# A minibinder against a Clostridium DUF559 domain

The target, a DUF559 domain-containing protein from Clostridium: MPNKERKYDSDFEVEVYDMLVEKGYEVHTQVGVSGYRIDMAIYDNKSEKYILGIECDGAAYHSSKSARERDIHRQRYLESRGWNIIRVWSKHWWSNPSNEIRRIENKVKEIEYNNLKKV

The starting design, a 74-residue minibinder: DDRRMERNLARNFRRRFGFGRRDARELARALVAGASEAELIALFREIAPKKYPPGSRAARRVERAFRELVRTLQ

Here is the predicted structure of the unmutated complex.
Amino acid sequence: MPNKERKYDSDFEVEVYDMLVEKGYEVHTQVGVSGYRIDMAIYDNKSEKYILGIECDGAAYHSSKSARERDIHRQRYLESRGWNIIRVWSKHWWSNPSNEIRRIENKVKEIEYNNLKKV
Amino acid sequence: DDRRMERNLARNFRRRFGFGRRDARELARALVAGASEAELIALFREIAPKKYPPGSRAARRVERAFRELVRTLQ
């Protein structure tokens, strides 16, 4: 199985990517962080930094306690490495993609504002 | 709400798979109504041959993409 074409080509992830690009964001996919890969991340060319990582949660609905604990550990690890992460759940996306995009946009604005305060 | 979700999925199926309006809506409706993965794949296999030769690489690729989509919603 060609492994380099599959992990980020689900219709859910493609839809999120396309709408973010349409809004004018530069989006990189499958961003590697110490053995983890973030589904996509918004990149700021001016600061040469990733502003916000976006996890498209639809690869695994985890009803088990251990699976939820691993998700929390992953997010805490990425945040300890300096990442801002937002999670987009597939059901929320397909119910109202405009609202999910707005949620992402608001988070980017929040992060940018907080960064300006760190002079 | 289920109606918005159905419309959004149907639009996606038309854009990504090239399905006709009625077929895309029926597939989306079944998905939102909670049809099993097996039922959804069976319906997909009734529709997909209209656009993809059975057994082709393209047919396998679009079915895999659809199966992954179903799993993200269940």

The site combines an acidic stretch of the target, including D11 and E15, with a second segment running from S90 to P97 that presents the indole of W94. The binder meets it with helices 1 and 4. Nothing here has been made or tested, and all structures and binding effects are computed. Mutations always refer to the binder, and the best design at any point, initially the starting sequence, is the working design.

## The charged edge and the indole

The model says R15->D/L69->F weakens the interface. Binder R15 forms a salt bridge with target E15, so aspartate would turn attraction into repulsion, while phenylalanine adds bulk where L69 lies against target W94. The candidate has no reliable pose, so both explanations are inferences.

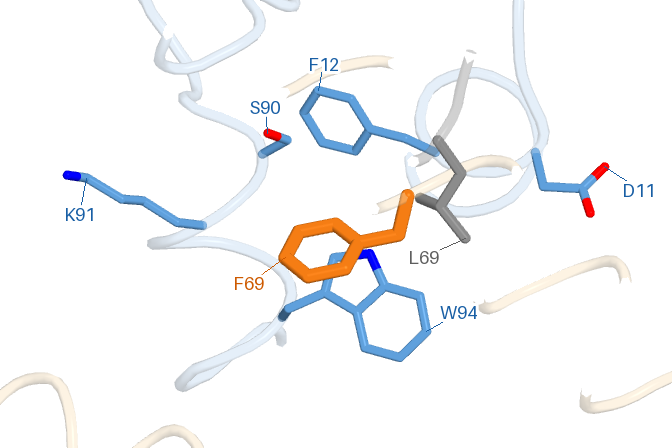
L69->F near target F12, S90 and W94, with the old side chain gray, the new one orange and target residues blue. Each close-up shows one of several predicted models, with close polar atoms joined by dashes; the text follows the consensus of the predictions, so the two can differ.

The predicted grip of L9->K/R15->Q/Q74->N loosens, and its placement is uncertain. Glutamine avoids repulsion but still gives up the salt bridge to target E15. Lysine brings a charge to where binder L9 touches target W94, plausibly a second cost. Binder Q74 has no steady contact to lose.

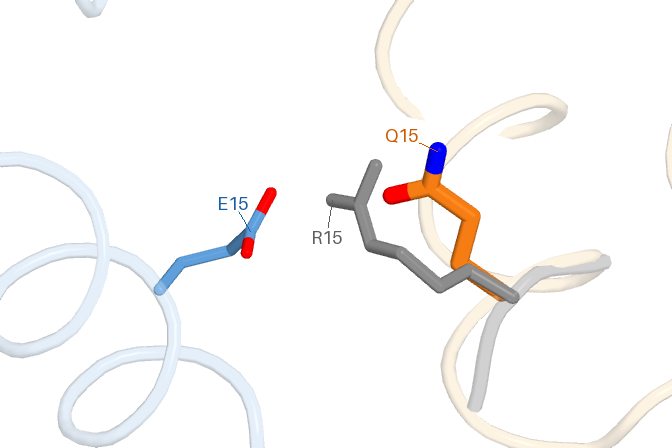
R15->Q beside target E15, laid onto the earlier design's pose.

For L9->V/N12->L/T72->Y, computed affinity declines from the working design. Binder L9 and N12 both rest on target W94, and T72, on helix 4, hydrogen-bonds to target S90. Valine may fall short of the indole and tyrosine may crowd the serine, but with no dependable pose the three effects cannot be separated.

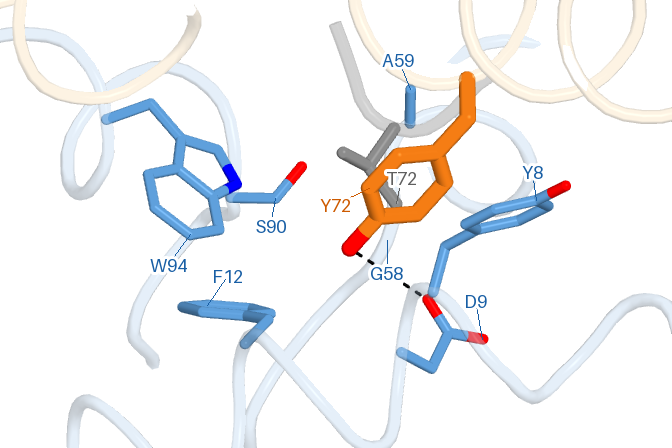
T72->Y among target D9, F12, A59, S90 and W94.

Following N12->R/F17->I, predicted binding is reduced. Arginine at binder position 12 might seem to suit the acidic neighborhood, but it puts a long, charged group where asparagine meets target W94. Isoleucine replaces a ring that only grazes target D11. The model finds no convincing arrangement for the pair.

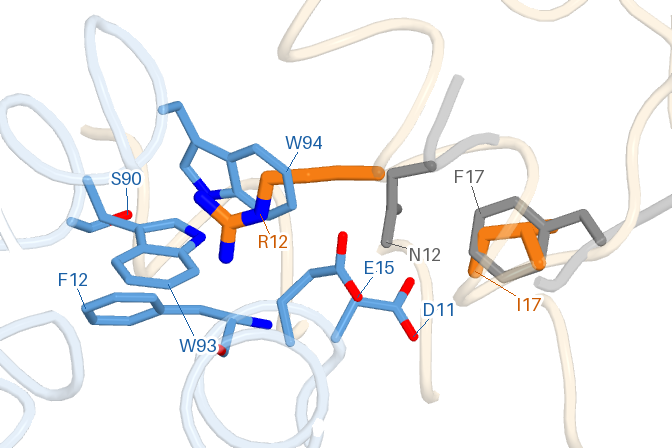
N12->R/F17->I near target D11, E15 and W94, laid onto the earlier design's pose.

With N12->Q/R71->K/L73->V, modelled binding goes down and the docking is unresolved. These look conservative, and binder R71 has no regular partner. But glutamine lengthens a polar side chain beside target W94, and valine shortens binder L73, which spans target S90, K91 and W94.

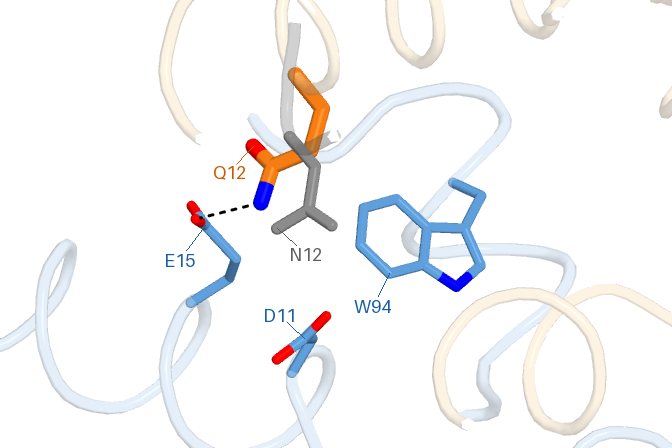
N12->Q with target D11, E15 and W94.

## The backbone and rim of the W94 segment

The expected affinity of N8->F/T72->N/L73->F decreases. Binder N8 hydrogen-bonds to the backbone of target W94 and leans on P97, and phenylalanine cannot make that bond. The helix 4 mutations also alter both residues touching target S90. No trustworthy pose shows which matters most.

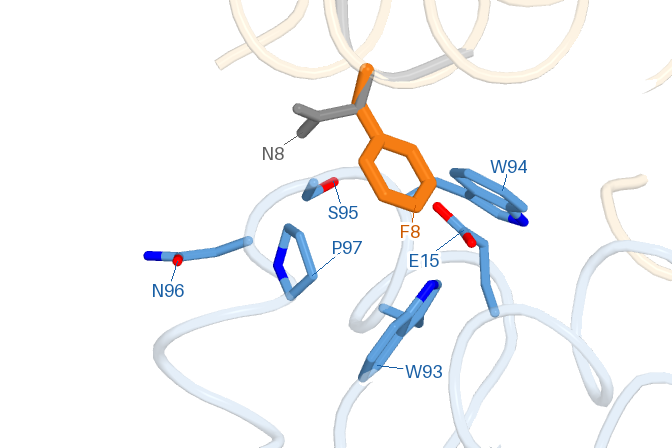
N8->F near target W94, S95 and P97, laid onto the earlier design's pose.

The model has N8->V/L73->Y weakening the interface, without settling on a binding mode. Valine is close to asparagine in size but lacks the amide that reaches the target backbone. Tyrosine may be too large for the space leucine occupies beside target K91 and W94.

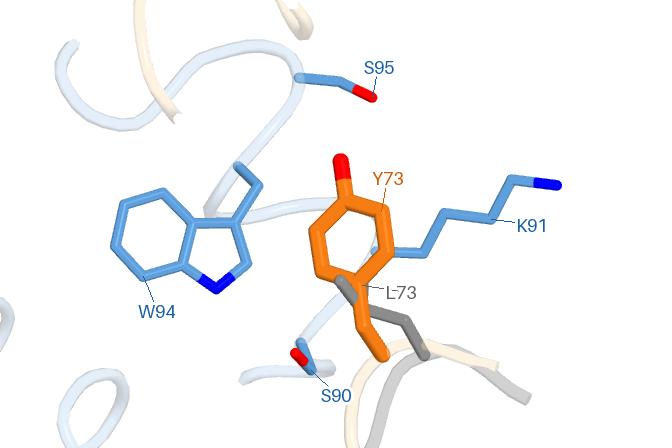
L73->Y beside target S90, K91 and W94, laid onto the earlier design's pose.

The computed hold of N8->S/L73->I also loosens, and its pose is doubtful. Serine can donate a hydrogen bond, but may be too short to reach the backbone of target W94. Isoleucine keeps binder position 73 aliphatic while moving the branch nearer the main chain.

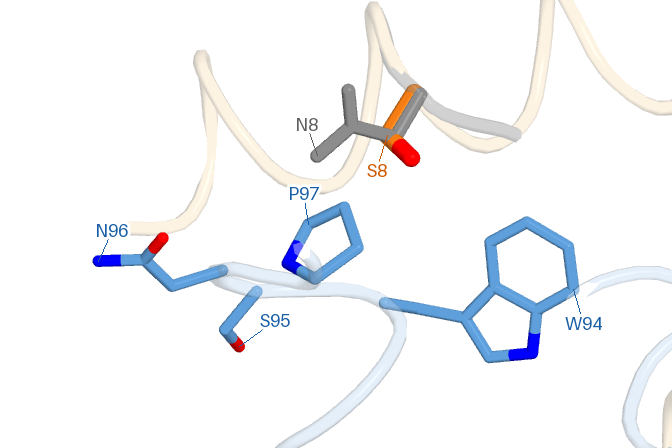
N8->S near target W94, S95 and P97, laid onto the earlier design's pose.

For N8->Q/L9->F, predicted affinity falls below the working design's. Glutamine retains the amide but sets it a carbon farther out, which could spoil the bond to the target backbone. Phenylalanine enlarges binder L9 directly against target W94. Neither idea can be checked, since the complex is poorly defined.

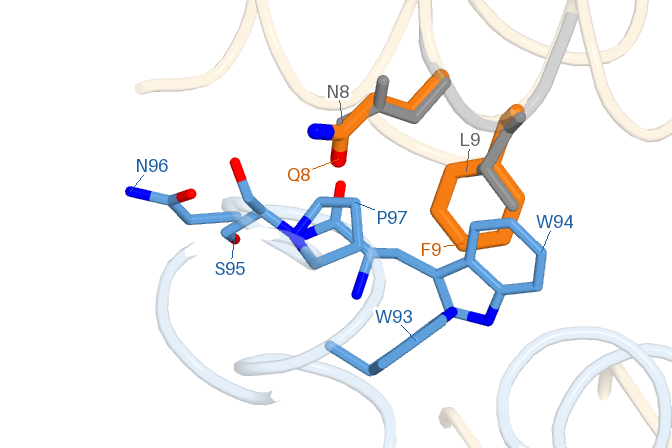
N8->Q/L9->F around target W94 and P97, laid onto the earlier design's pose.

## The ends of the binder

After R4->G/E6->I/L73->I, modelled binding is reduced, with no secure placement. Glycine removes binder R4's hydrogen bond to target N96 and tends to destabilize helices, while binder E6 has no consistent contact. Isoleucine at 73 again comes with other mutations, so its own effect remains unknown.

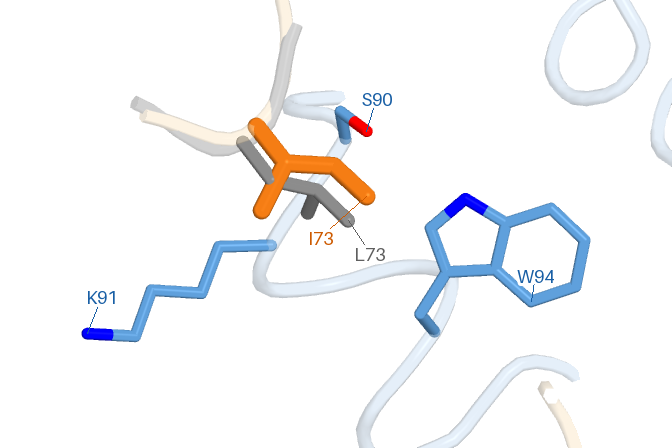
L73->I near target S90, K91 and W94, laid onto the earlier design's pose.

Predicted binding goes down with D1->S/R4->K/Q74->V, and the pose is again uncertain. Neither terminal residue of the binder holds the target steadily. Lysine keeps R4's charge but may not reproduce its bond to target N96. Beyond that, the contacts explain little.

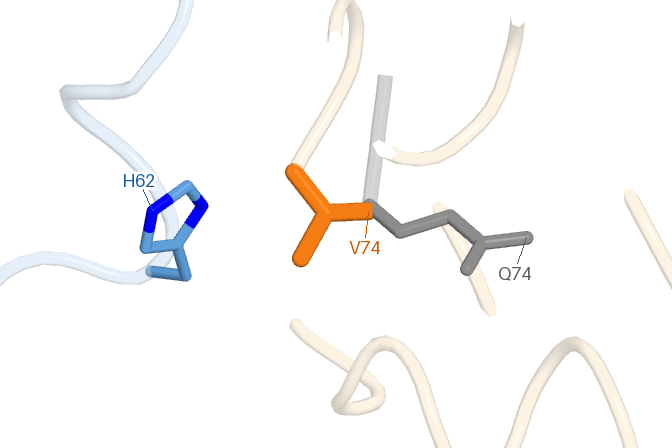
Q74->V near target H62.

## Between the acidic stretch and W94

The computed affinity of N12->L/E68->K/L73->I increases greatly. Where asparagine touched target W94, binder L12 lies against both W94 and E15, probably offering a better nonpolar surface. Binder E68 only brushed target S10; K68 brushes D9 as well, and its charge should suit that acidic region. Binder I73 keeps W94 but lets go of target S90 and K91.

The neighbors adjust too. Binder L69 gains target F12, and T72 now bonds to target S90 through its backbone instead of its side chain. Binder N8 loses target P97, and R16 loses target V14. Both L12 and I73 appeared in weaker candidates, so context evidently matters and no single mutation earns the credit. All three are carried into the working design.

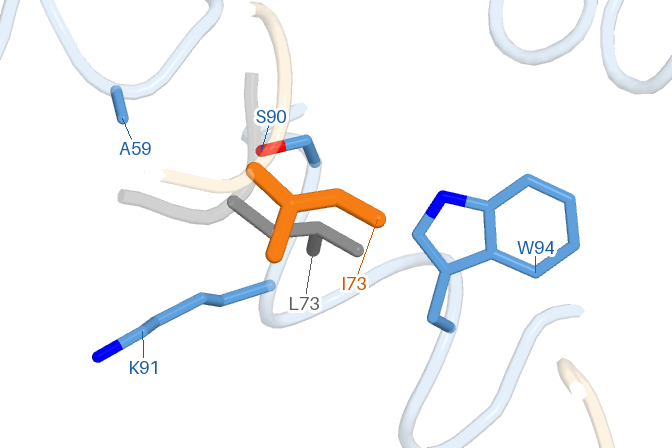
L73->I with target A59, S90, K91 and W94.

The model says N8->Q/I73->V greatly weakens this interface, leaving no credible pose. Binder N8 both touches target W94 and bonds to its backbone, and I73 also rests on that tryptophan. Lengthening one side chain and trimming the other may disturb its hold from both helices.

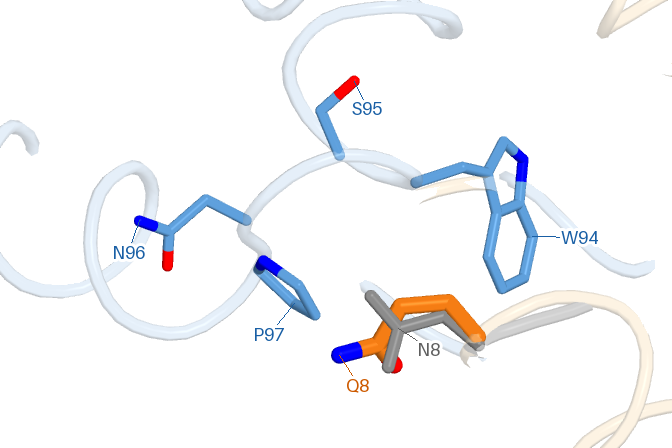
N8->Q near target W94, S95 and N96, laid onto the earlier design's pose.

The predicted grip of L12->E/K68->V/Q74->M loosens sharply. Glutamate replaces the leucine lying on target E15 and W94, probably repelling the former, and valine removes a positive charge near target D9. Binder Q74 only skims target A59. The candidate's orientation cannot be established.

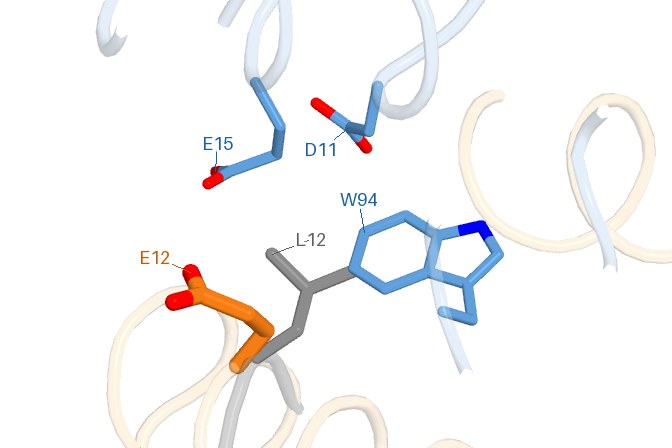
L12->E among target D11, E15 and W94, laid onto the earlier design's pose.

For N8->L/R16->S, expected affinity drops far below the working design's, and the docking is unreliable. Binder R16 lies along target D11 and forms a salt bridge with it, which serine cannot do. Leucine roughly mimics N8's shape but cannot bond to the target backbone, so two polar anchors go together.

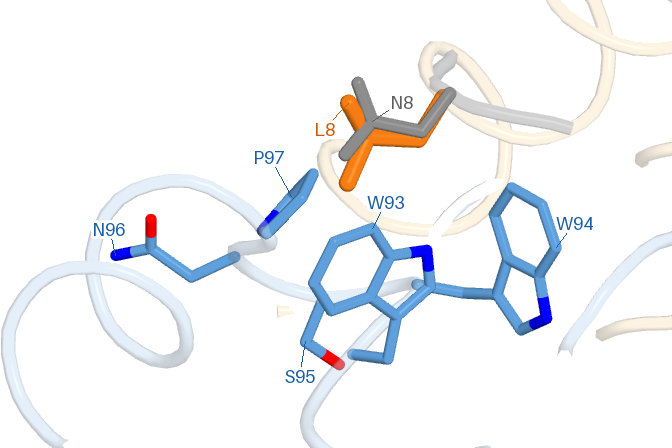
N8->L near target W94, S95 and P97, laid onto the earlier design's pose.

Following L9->F/R16->N/Q74->N, computed binding is greatly reduced, with no well-defined complex. Asparagine at binder position 16 is neutral and short, forfeiting the salt bridge to target D11. Phenylalanine may again crowd target W94, while shortening binder Q74 affects only a marginal contact.

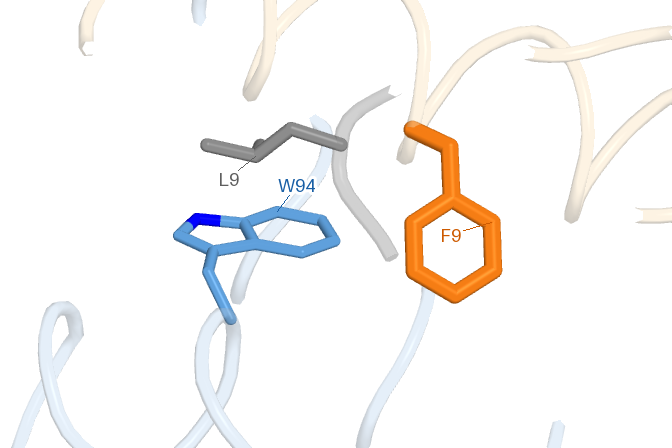
L9->F beside target W94.

With L12->F/P53->R, predicted binding goes up by a large margin. Binder F12 retains leucine's contacts with target E15 and W94 and extends to D11, while binder N8 gains a hydrogen bond to the backbone of target S95. Position 53, in a binder loop, has no steady target contact before or after. The broader ring is the more direct explanation, though arginine could contribute through charge or loop conformation, and no candidate separates them. Both mutations join the working design.

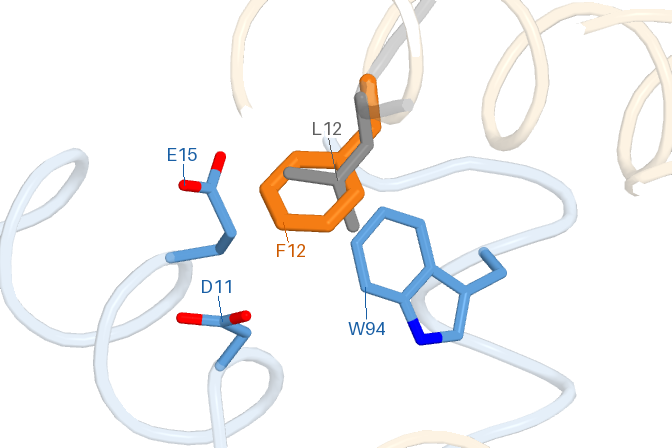
L12->F with target D11, E15 and W94.

The modelled affinity of N8->A/R16->E decreases steeply, and no pose is convincing. Alanine gives up binder N8's bonds to the backbone of target W94 and S95. Glutamate sets a negative charge opposite target D11, where arginine supplied a salt bridge. Either could account for the loss.

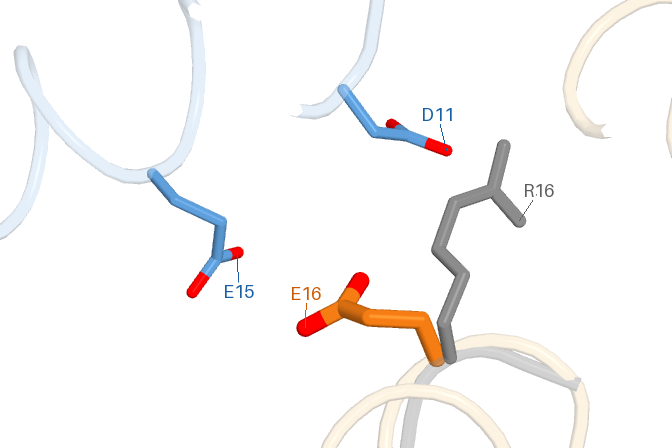
R16->E near target D11 and E15, laid onto the earlier design's pose.

The model predicts that N8->L/L69->Y/I73->W weakens the interface severely. Binder L69 fits against target F12 and W94, and I73 against W94, so two large rings may overfill that space. But leucine also removes N8's backbone bonds, and without a dependable pose, crowding remains a conjecture.

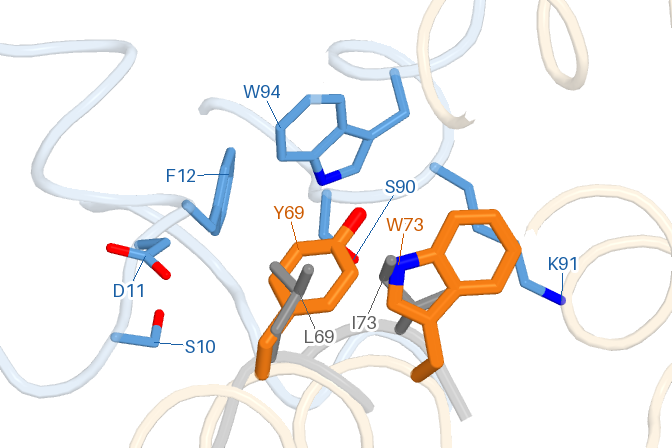
L69->Y/I73->W near target F12, K91 and W94, laid onto the earlier design's pose.

## What the target asks of a binder

The best design carries N12->F/P53->R/E68->K/L73->I. Its interface is modelled with confidence, and it is predicted to bind far better than the starting design.

Its sequence: DDRRMERNLARFFRRRFGFGRRDARELARALVAGASEAELIALFREIAPKKYRPGSRAARRVERAFRKLVRTIQ

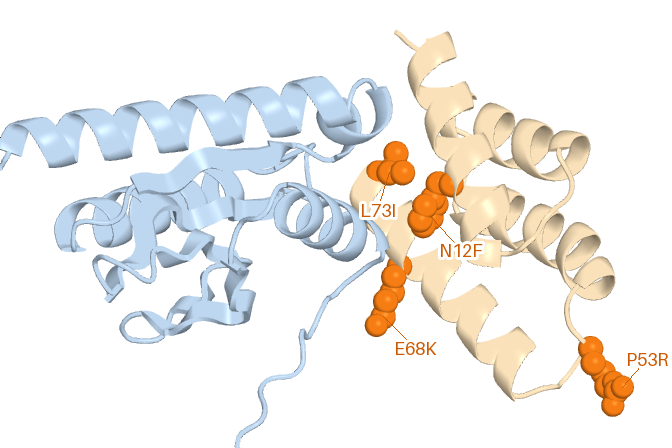
The whole final complex, with the target pale blue, the binder pale orange and side chains that differ from the start as orange spheres.

The predictions favor a nonpolar enclosure for target W94, built from binder M5, L9, F12, L69 and I73. Position 12 appears to welcome a broad hydrophobic side chain that also reaches target D11 and E15. Positions 9, 69 and 73 do best with medium aliphatic residues, since every candidate with an aromatic ring at one of them is predicted to bind worse.

Around that core, the models favor asparagine at binder position 8 for the backbone of target W94 and S95, and arginines at 15 and 16 for target E15 and D11. On helix 4, binder K68 rests on target S10, while T72 touches target F12 and bonds through its backbone to S90.

The predictions argue against acids at binder positions 12, 15 or 16, against replacing N8, and against shrinking 9 or 73 to valine. Every candidate changes several residues at once, so these preferences are inferred from combinations.